Target, a spermine/spermidine acetyltransferase from Oscillospiraceae: MDREIALRPVDEHNRAQVLALRVEKSQQSFIETTARCLQEAAELALWRPLAVCAGETVVGFCMYGLWEKEGPGGRLWMDRLLIDQRYQGRGYGRAALRAVLRRMADEYPRHRHIYLSLYRDNTAATALYQSLGFVFTGERDHKGEFLMRIDRAKVLAL

Starting binder, a minibinder of 63 residues: MKPLEITDEQREELKAKVKEQNPGYEPVELYRLVDDDGDELPPIAVIKDPKTGELDTADIELN

Modelled complex:
Amino acid sequence: MDREIALRPVDEHNRAQVLALRVEKSQQSFIETTARCLQEAAELALWRPLAVCAGETVVGFCMYGLWEKEGPGGRLWMDRLLIDQRYQGRGYGRAALRAVLRRMADEYPRHRHIYLSLYRDNTAATALYQSLGFVFTGERDHKGEFLMRIDRAKVLAL
Amino acid sequence: MKPLEITDEQREELKAKVKEQNPGYEPVELYRLVDDDGDELPPIAVIKDPKTGELDTADIELN
């Protein structure tokens, strides 16, 4: 069962709430801060930073983009997904992931795969991604993180 | 949660605390916040590593 959420572009009205999002200390080594993410999006227009909202409350953040330098047609990345520690365990992460994947599939109809990376010992995130149909590709990124991908056809069936 | 306005005096006080608590970092944004119940949360700073230019977020401890 998916919680009701909306994905909203980060703007002047929600920026402070996005910057204030926190994860538990045990998760901080897996997750780049939202300040750094917003800086990256300001530097590269390809990135789409979004607030995950439950009603008027910002409960999380996600960011995605098409990285054109990775082979013919580029690679479509779900670069970041986090839910504030106060709202974890309530289904917001799964709801946000389904929503952002559908948004990505709609925005980039010619890309057959959506990619993400994670550290291998991030078992909670791995379980979530596998439950939606992500599979490991066998690749690693430059930071040593493992790549997973999902087929567009599976995203549309979610 | 919602941001509160910060007076010029509060801004200078918060900047001083950020510098004390995060040596070597430059404070570039400051926010005071209240939760949905109206209770004020610890203020936060966006800080910049002058060596890399990379941004981070830090809570500002008051006293």

The site is mostly helical. One target helix supplies Arg15, Ala16, Gln17, Leu19 and Ala20, and another supplies Thr34, Ala35, Arg36 and Gln39. Nearby loops carry Arg22, Thr33 and Arg86. The binder meets this surface with three strands and some loop residues.

All structures and binding outcomes here are predicted from models of the complex, and none is measured. Each mutant is made from, and compared with, the parent, meaning the best design so far.

## Mutant 1: Glu29Gln and Val46Ile

Binder Glu29, on the first strand, forms a salt bridge with target Arg15. Binder Val46, on the second, packs against target Leu19. Predicted binding under these changes is severely impaired, and the starting design remains the parent.

The model cannot place the mutant with confidence. Glutamine gives up the charge that pairs with arginine, while isoleucine adds bulk, and this mutant cannot separate the two effects.

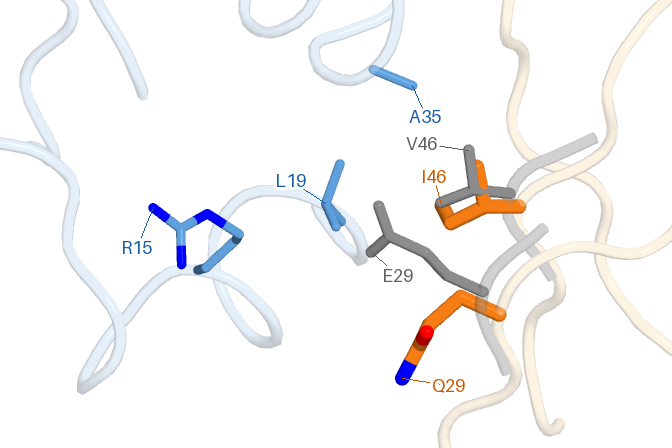
Glu29Gln and Val46Ile near target Arg15, Leu19 and Ala35, with old side chains gray, new ones orange and target residues blue. These views use one predicted model apiece and draw its polar contacts as dashes; the description keeps to bonds found in a majority of the models.

## Mutant 2: Thr57Ile

Binder Thr57, on the third strand, only grazes target Leu19, Arg22 and Ala35. The prediction for Thr57Ile is that it does essentially nothing to binding, so the parent stays.

Ile57 packs against target Leu19, Thr33 and Ala35. Isoleucine is branched like threonine but wholly nonpolar, which seems to suit these neighbors. Why the closer packing brings no gain is unclear.

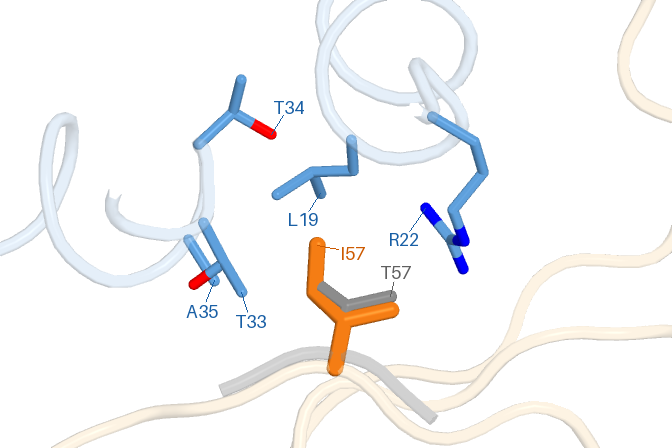
Thr57Ile among target Leu19, Arg22, Thr33 and Ala35.

## Mutant 3: Glu29Arg

This change reverses the charge of binder Glu29, the partner of target Arg15. Under Glu29Arg, modelled binding is far worse, and the change is dropped.

No reliable pose emerges. The likely reason is that an attraction has given way to two positive charges facing each other.

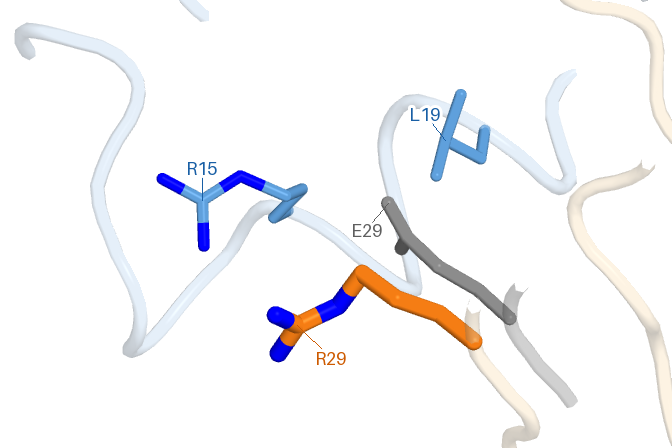
Glu29Arg beside target Arg15 and Leu19.

## Mutant 4: Leu33Met and Leu55Gly

Binder Leu33, in a loop, brushes target Ala16 and Ala20. Binder Leu55, on the third strand, packs against target Ala35 and Gln39 and makes a backbone hydrogen bond to Gln39. Predicted engagement of the target wanes, and neither change is kept.

The pose is uncertain. Methionine stays close to leucine in size and character, whereas glycine removes a whole side chain and can loosen a strand. Glycine is the likelier culprit, though it is not tested alone.

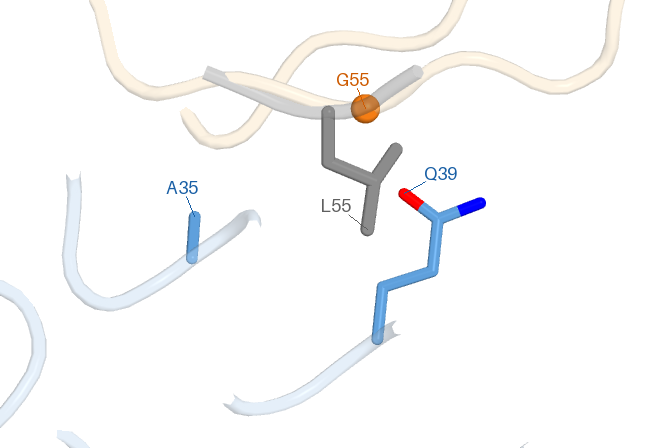
Leu55Gly opposite target Ala35 and Gln39.

## Mutant 5: Tyr31Asp and Leu33Glu

Binder Tyr31, on the first strand, rests on target Ala16 and Leu19, while binder Leu33 lightly touches Ala16 and Ala20. Binding is predicted to be greatly impaired, and the parent is retained.

The model finds no convincing arrangement. Both changes bring a carboxylate to a nonpolar patch, where it would probably shed water without gaining a partner.

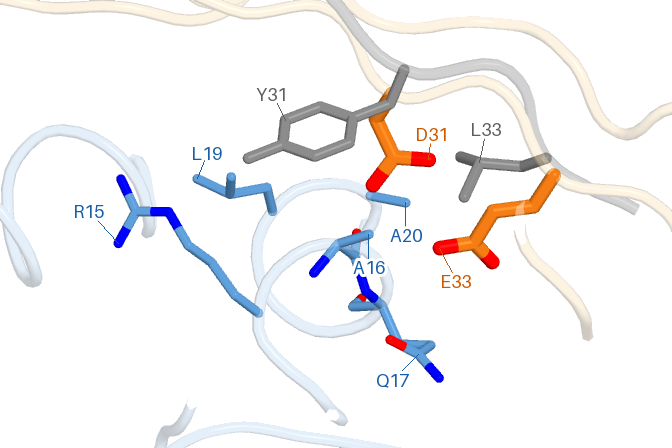
Tyr31Asp and Leu33Glu, laid onto the parent's pose, near target Arg15, Ala16, Leu19 and Ala20.

## Mutant 6: Pro3Ala and Glu29Lys

Binder Pro3, in the N-terminal loop, packs on target Ala16, and binder Glu29 pairs with target Arg15. The predicted call is reduced binding, so both changes are discarded.

The placement is again doubtful. Lysine puts a positive charge by Arg15, as arginine did, and alanine gives up proline's rigid ring. Either could contribute.

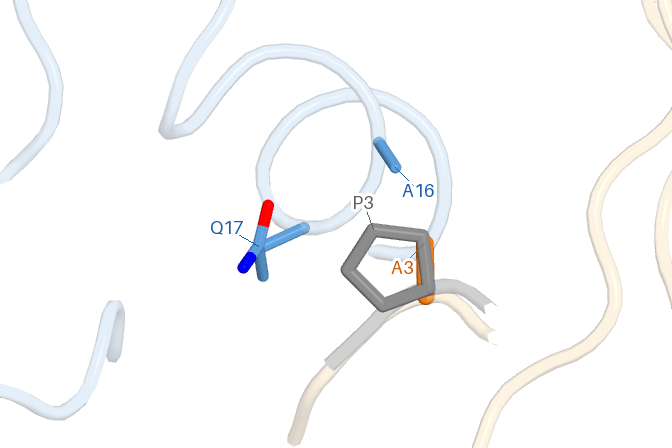
Pro3Ala near target Ala16 and Gln17.

## Mutant 7: Met1Phe and Leu55Ile

Binder Met1 lies against target Gln17 and Ala20. Binder Leu55 covers target Ala35 and Gln39, with its backbone bonded to Gln39. Under this pair, computed binding is much worse, and the parent stands.

There is no trustworthy pose to inspect. Both positions stay hydrophobic, so shape may be the problem: a rigid ring replaces a flexible chain, and isoleucine branches nearer the backbone than leucine does.

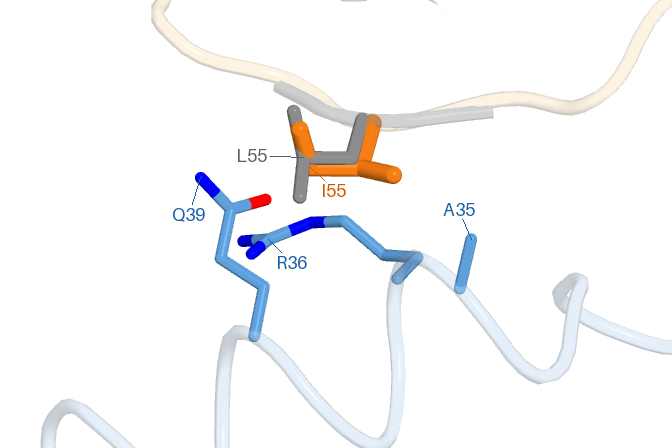
Leu55Ile, laid onto the parent's pose, facing target Ala35, Arg36 and Gln39.

## Mutant 8: Met1Arg

Here binder Met1, which packs on target Gln17 and Ala20, changes alone. Modelled engagement of the target weakens, and methionine stays.

The complex is not confidently predicted. Arginine is long and flexible too, but its charged tip is probably a poor replacement for a nonpolar chain against alanine.

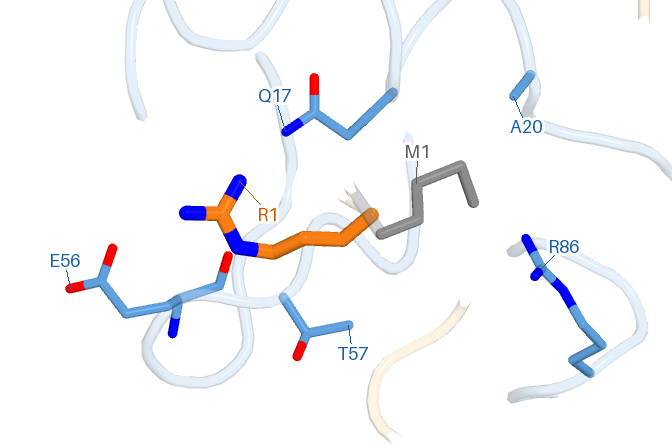
Met1Arg with target Gln17, Ala20, Glu56, Thr57 and Arg86.

## Mutant 9: Val28Leu

Binder Val28 sits on the first strand and has no persistent contact with the target. Predicted binding under Val28Leu is improved, and this mutant becomes the parent.

Leu28 makes no lasting contact either, so the interface does not explain the gain. Leucine might settle the binder's own packing next to Glu29, but that is conjecture.

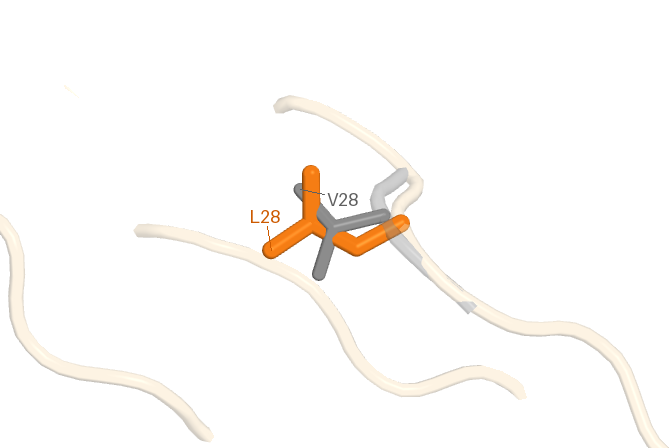
Val28Leu, with no target residue close enough to be drawn.

## Mutant 10: Glu29Asp and Tyr31Phe

Binder Glu29 pairs with target Arg15, and binder Tyr31 packs on target Ala16 and Leu19. The prediction is that these changes reduce binding, so the Val28Leu parent stays.

Asp29 keeps the salt bridge and Phe31 keeps both packing partners, leaving no missing contact to blame. The shorter acid may pair with poorer geometry, or the tyrosine hydroxyl may matter.

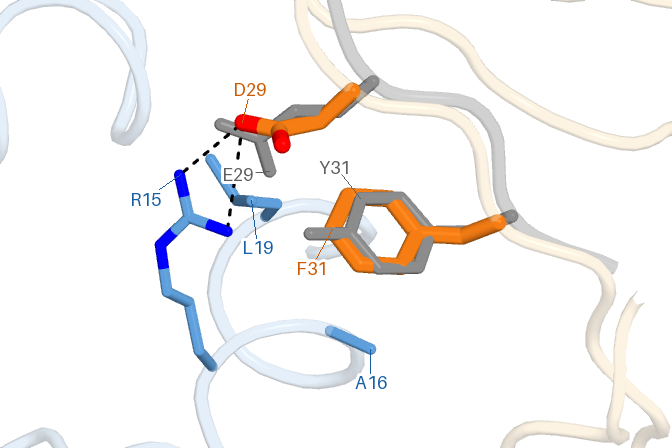
Glu29Asp and Tyr31Phe against target Arg15, Ala16 and Leu19.

## Mutant 11: Glu29Gln

Binder Glu29, salt-bridged to target Arg15, now becomes its neutral amide with no accompanying change. Under Glu29Gln, predicted binding is far worse, and glutamate is retained.

Gln29 loses the bridge and merely skims target Leu19. Since the two side chains are nearly the same shape, charge appears to be what counts. This change alone could account for the result of mutant 1.

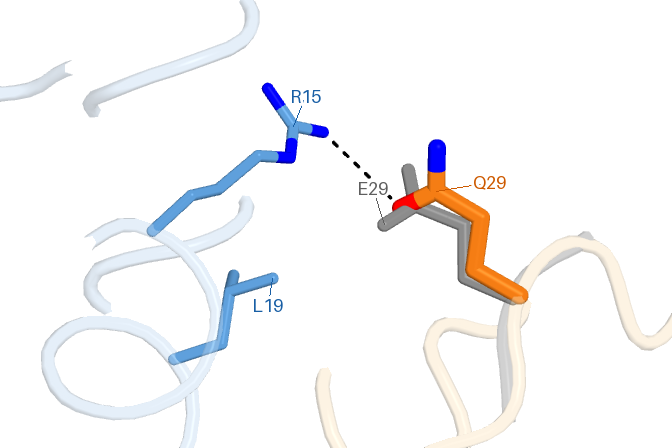
Glu29Gln near target Arg15 and Leu19.

## Mutant 12: Leu55Ser

Binder Leu55 packs on target Ala35 and Gln39 and bonds to Gln39 through its backbone. Engagement by the serine mutant is predicted to wane, and it is set aside.

Ser55 keeps these contacts and even adds a hydrogen bond to Gln39. A small polar side chain probably buries less surface than leucine, and an exposed hydrogen bond must compete with water, so it may repay little of that loss.

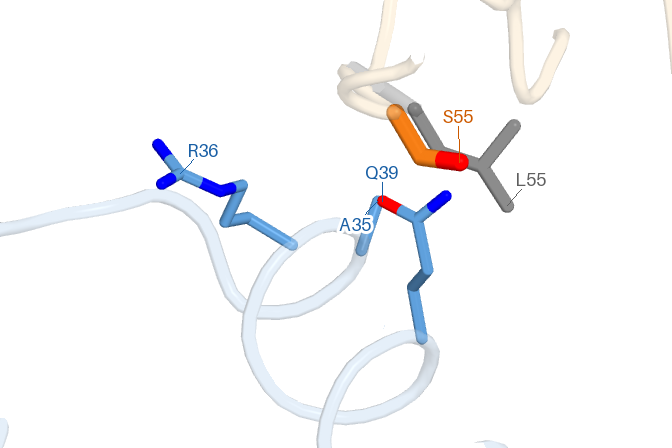
Leu55Ser beside target Ala35, Arg36 and Gln39.

## Mutant 13: Tyr31Ile and Leu55Asn

Binder Tyr31 covers target Ala16 and Leu19, and binder Leu55 covers target Ala35 and Gln39. Computed binding is sharply impaired, leaving the parent as it is.

The model settles on no dependable pose. Isoleucine lacks the broad face of a ring, and asparagine is polar where leucine is not. Packing may therefore suffer on both helices.

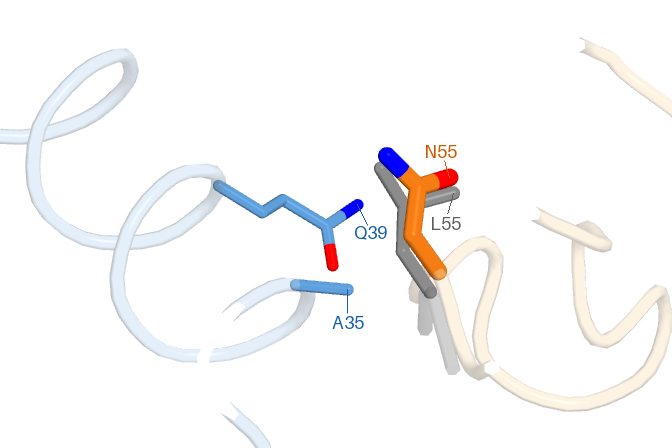
Leu55Asn, laid onto the parent's pose, opposite target Ala35 and Gln39.

## Mutant 14: Leu41Phe

Binder Leu41, in a loop, just reaches target Arg86. The predicted call for Leu41Phe is weaker binding, and the change is not kept.

Phe41 does pack on Arg86, as aromatic rings often do with arginine, but binder Met1 loses its packing on target Ala20. The ring may shift the binder, trading one contact for a less useful one.

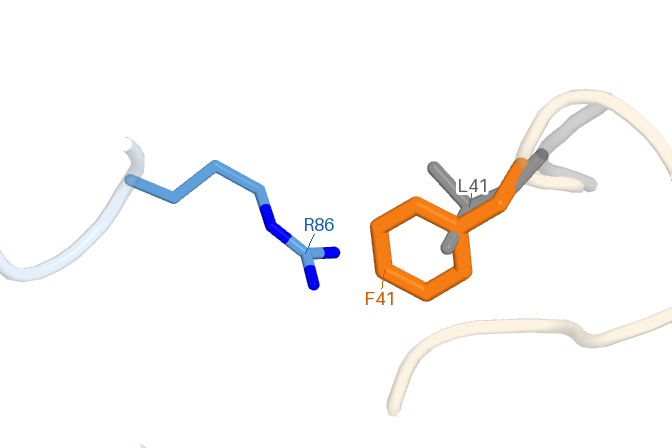
Leu41Phe next to target Arg86.

## Mutant 15: Tyr31Val and Ile44Trp

Binder Tyr31 packs on target Ala16 and Leu19. Binder Ile44, on the second strand, packs on target Leu19 and Ala20. Under these changes, modelled binding is far worse, and the parent is unchanged.

No pose can be trusted. Valine may leave a gap where the ring was, and tryptophan may be too large for its place, but their effects cannot be told apart.

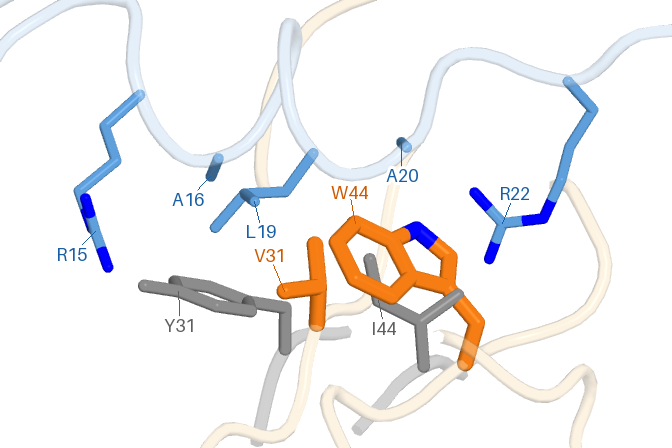
Tyr31Val and Ile44Trp around target Ala16, Leu19 and Ala20.

## Mutant 16: Ile44Phe and Thr57Ile

Binder Ile44 rests on target Leu19 and Ala20, while binder Thr57 lightly touches target Leu19, Arg22, Thr33 and Ala35. Predicted engagement intensifies greatly. This mutant becomes the parent, carrying both changes along with Leu28.

Phe44 keeps Leu19 and Ala20 as partners, and Ile57 packs on Leu19, Thr33 and Ala35. Elsewhere, binder Leu33 gains packing on target Gln17, and binder Val46 on target Ala35. The binder seems to seat more snugly around Leu19. Thr57Ile alone made little difference in an earlier parent, which points to Phe44 or to cooperation between the changes, but Phe44 is not tested alone.

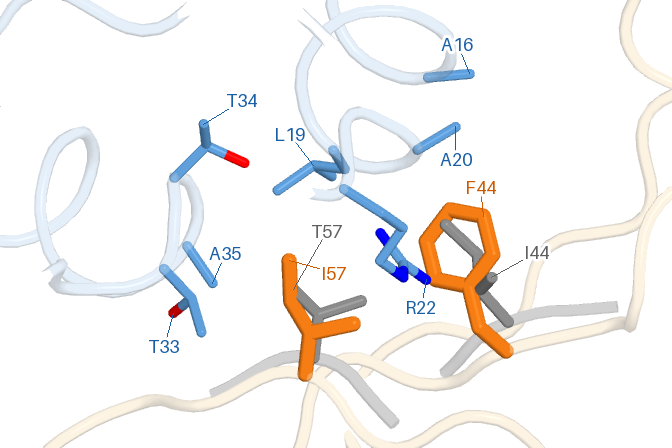
Ile44Phe and Thr57Ile around target Leu19, Ala20, Thr33 and Ala35.

## Mutant 17: Glu29Tyr

In the new parent, binder Glu29 still pairs with target Arg15. Binding under Glu29Tyr is predicted to be severely impaired, and the change is dropped.

Tyr29 holds no stable contact with the target. Packing is also lost between binder Val46 and target Ala35, and between binder Glu54 and target Arg36. These distant losses suggest that the salt bridge helps position the whole binder.

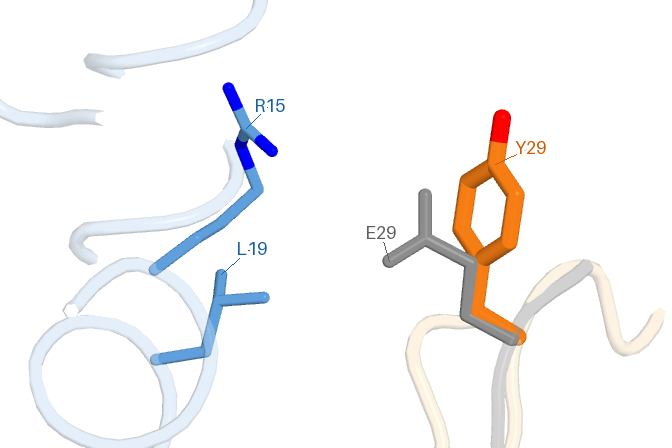
Glu29Tyr near target Arg15 and Leu19.

## Mutant 18: Leu33His and Ile57Phe

Binder Leu33 now packs on target Ala16 and Gln17, and binder Ile57 on target Leu19, Thr33 and Ala35. The prediction is a large reduction in binding, so the parent holds.

The model gives no assured placement. Histidine brings a polar ring to a packing position, and phenylalanine may overfill the space that isoleucine occupies. Either could be responsible.

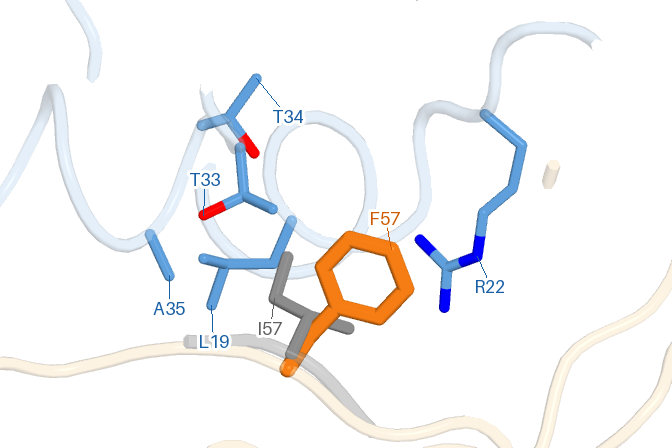
Ile57Phe among target Leu19, Arg22, Thr33 and Ala35.

## Mutant 19: Leu33Met

Binder Leu33, lying against target Ala16 and Gln17, changes alone. Under Leu33Met, predicted binding is better, and the change is carried forward.

Met33 keeps both partners and reaches target Ala20 too, while binder Pro3 gains packing on target Ala16. The longer, unbranched chain probably follows the helix surface more closely. This strengthens the suspicion against glycine in mutant 4, although the parents differ.

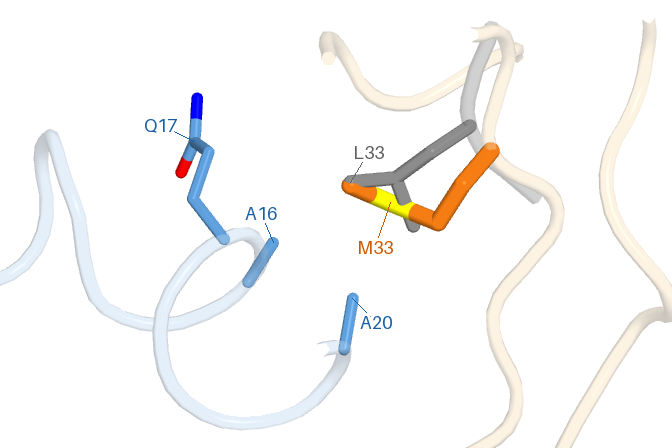
Leu33Met against target Ala16, Gln17 and Ala20.

## The resulting design

The best design overall is mutant 19: MKPLEITDEQREELKAKVKEQNPGYEPLELYRMVDDDGDELPPFAVIKDPKTGELDIADIELN

It differs from the start by Val28Leu, Leu33Met, Ile44Phe and Thr57Ile. Its predicted binding is far better, and its interface is modelled with confidence.

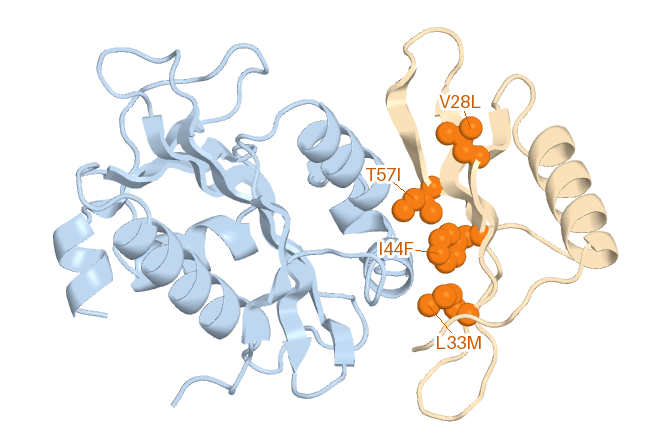
The whole final complex, with the target pale blue, the binder pale orange and the side chains that differ from the start as orange spheres.

## What this target wants

The predictions favor close nonpolar packing around target Leu19 and the neighboring Ala16, Ala20 and Ala35. On the binder, that means Tyr31, Phe44 paired with Ile57, Val46, and a flexible methionine at 33, with Met1 and Pro3 alongside. Leucine is preferred at 55, against target Ala35 and Gln39, and also at 28, for reasons the contacts do not reveal.

Around this patch, the clearest preference is for glutamate at binder position 29, facing target Arg15. Binder Glu54 and Asp59 form salt bridges with target Arg36 and Arg22, and the backbones of binder Gly53 and Leu55 bond to target Gln39. These contacts are present in both the starting and final designs, but their importance is not separately tested.

The predictions argue against neutral or positive residues at binder position 29, arginine at 1, serine at 55 and phenylalanine at 41. Replacing Tyr31, putting polar groups at 33, or using tryptophan at 44 or phenylalanine at 57 also looks unfavorable, though that evidence comes only from double mutants. An added contact is not enough: the favored designs fill out the nonpolar patch while keeping the Arg15 salt bridge intact.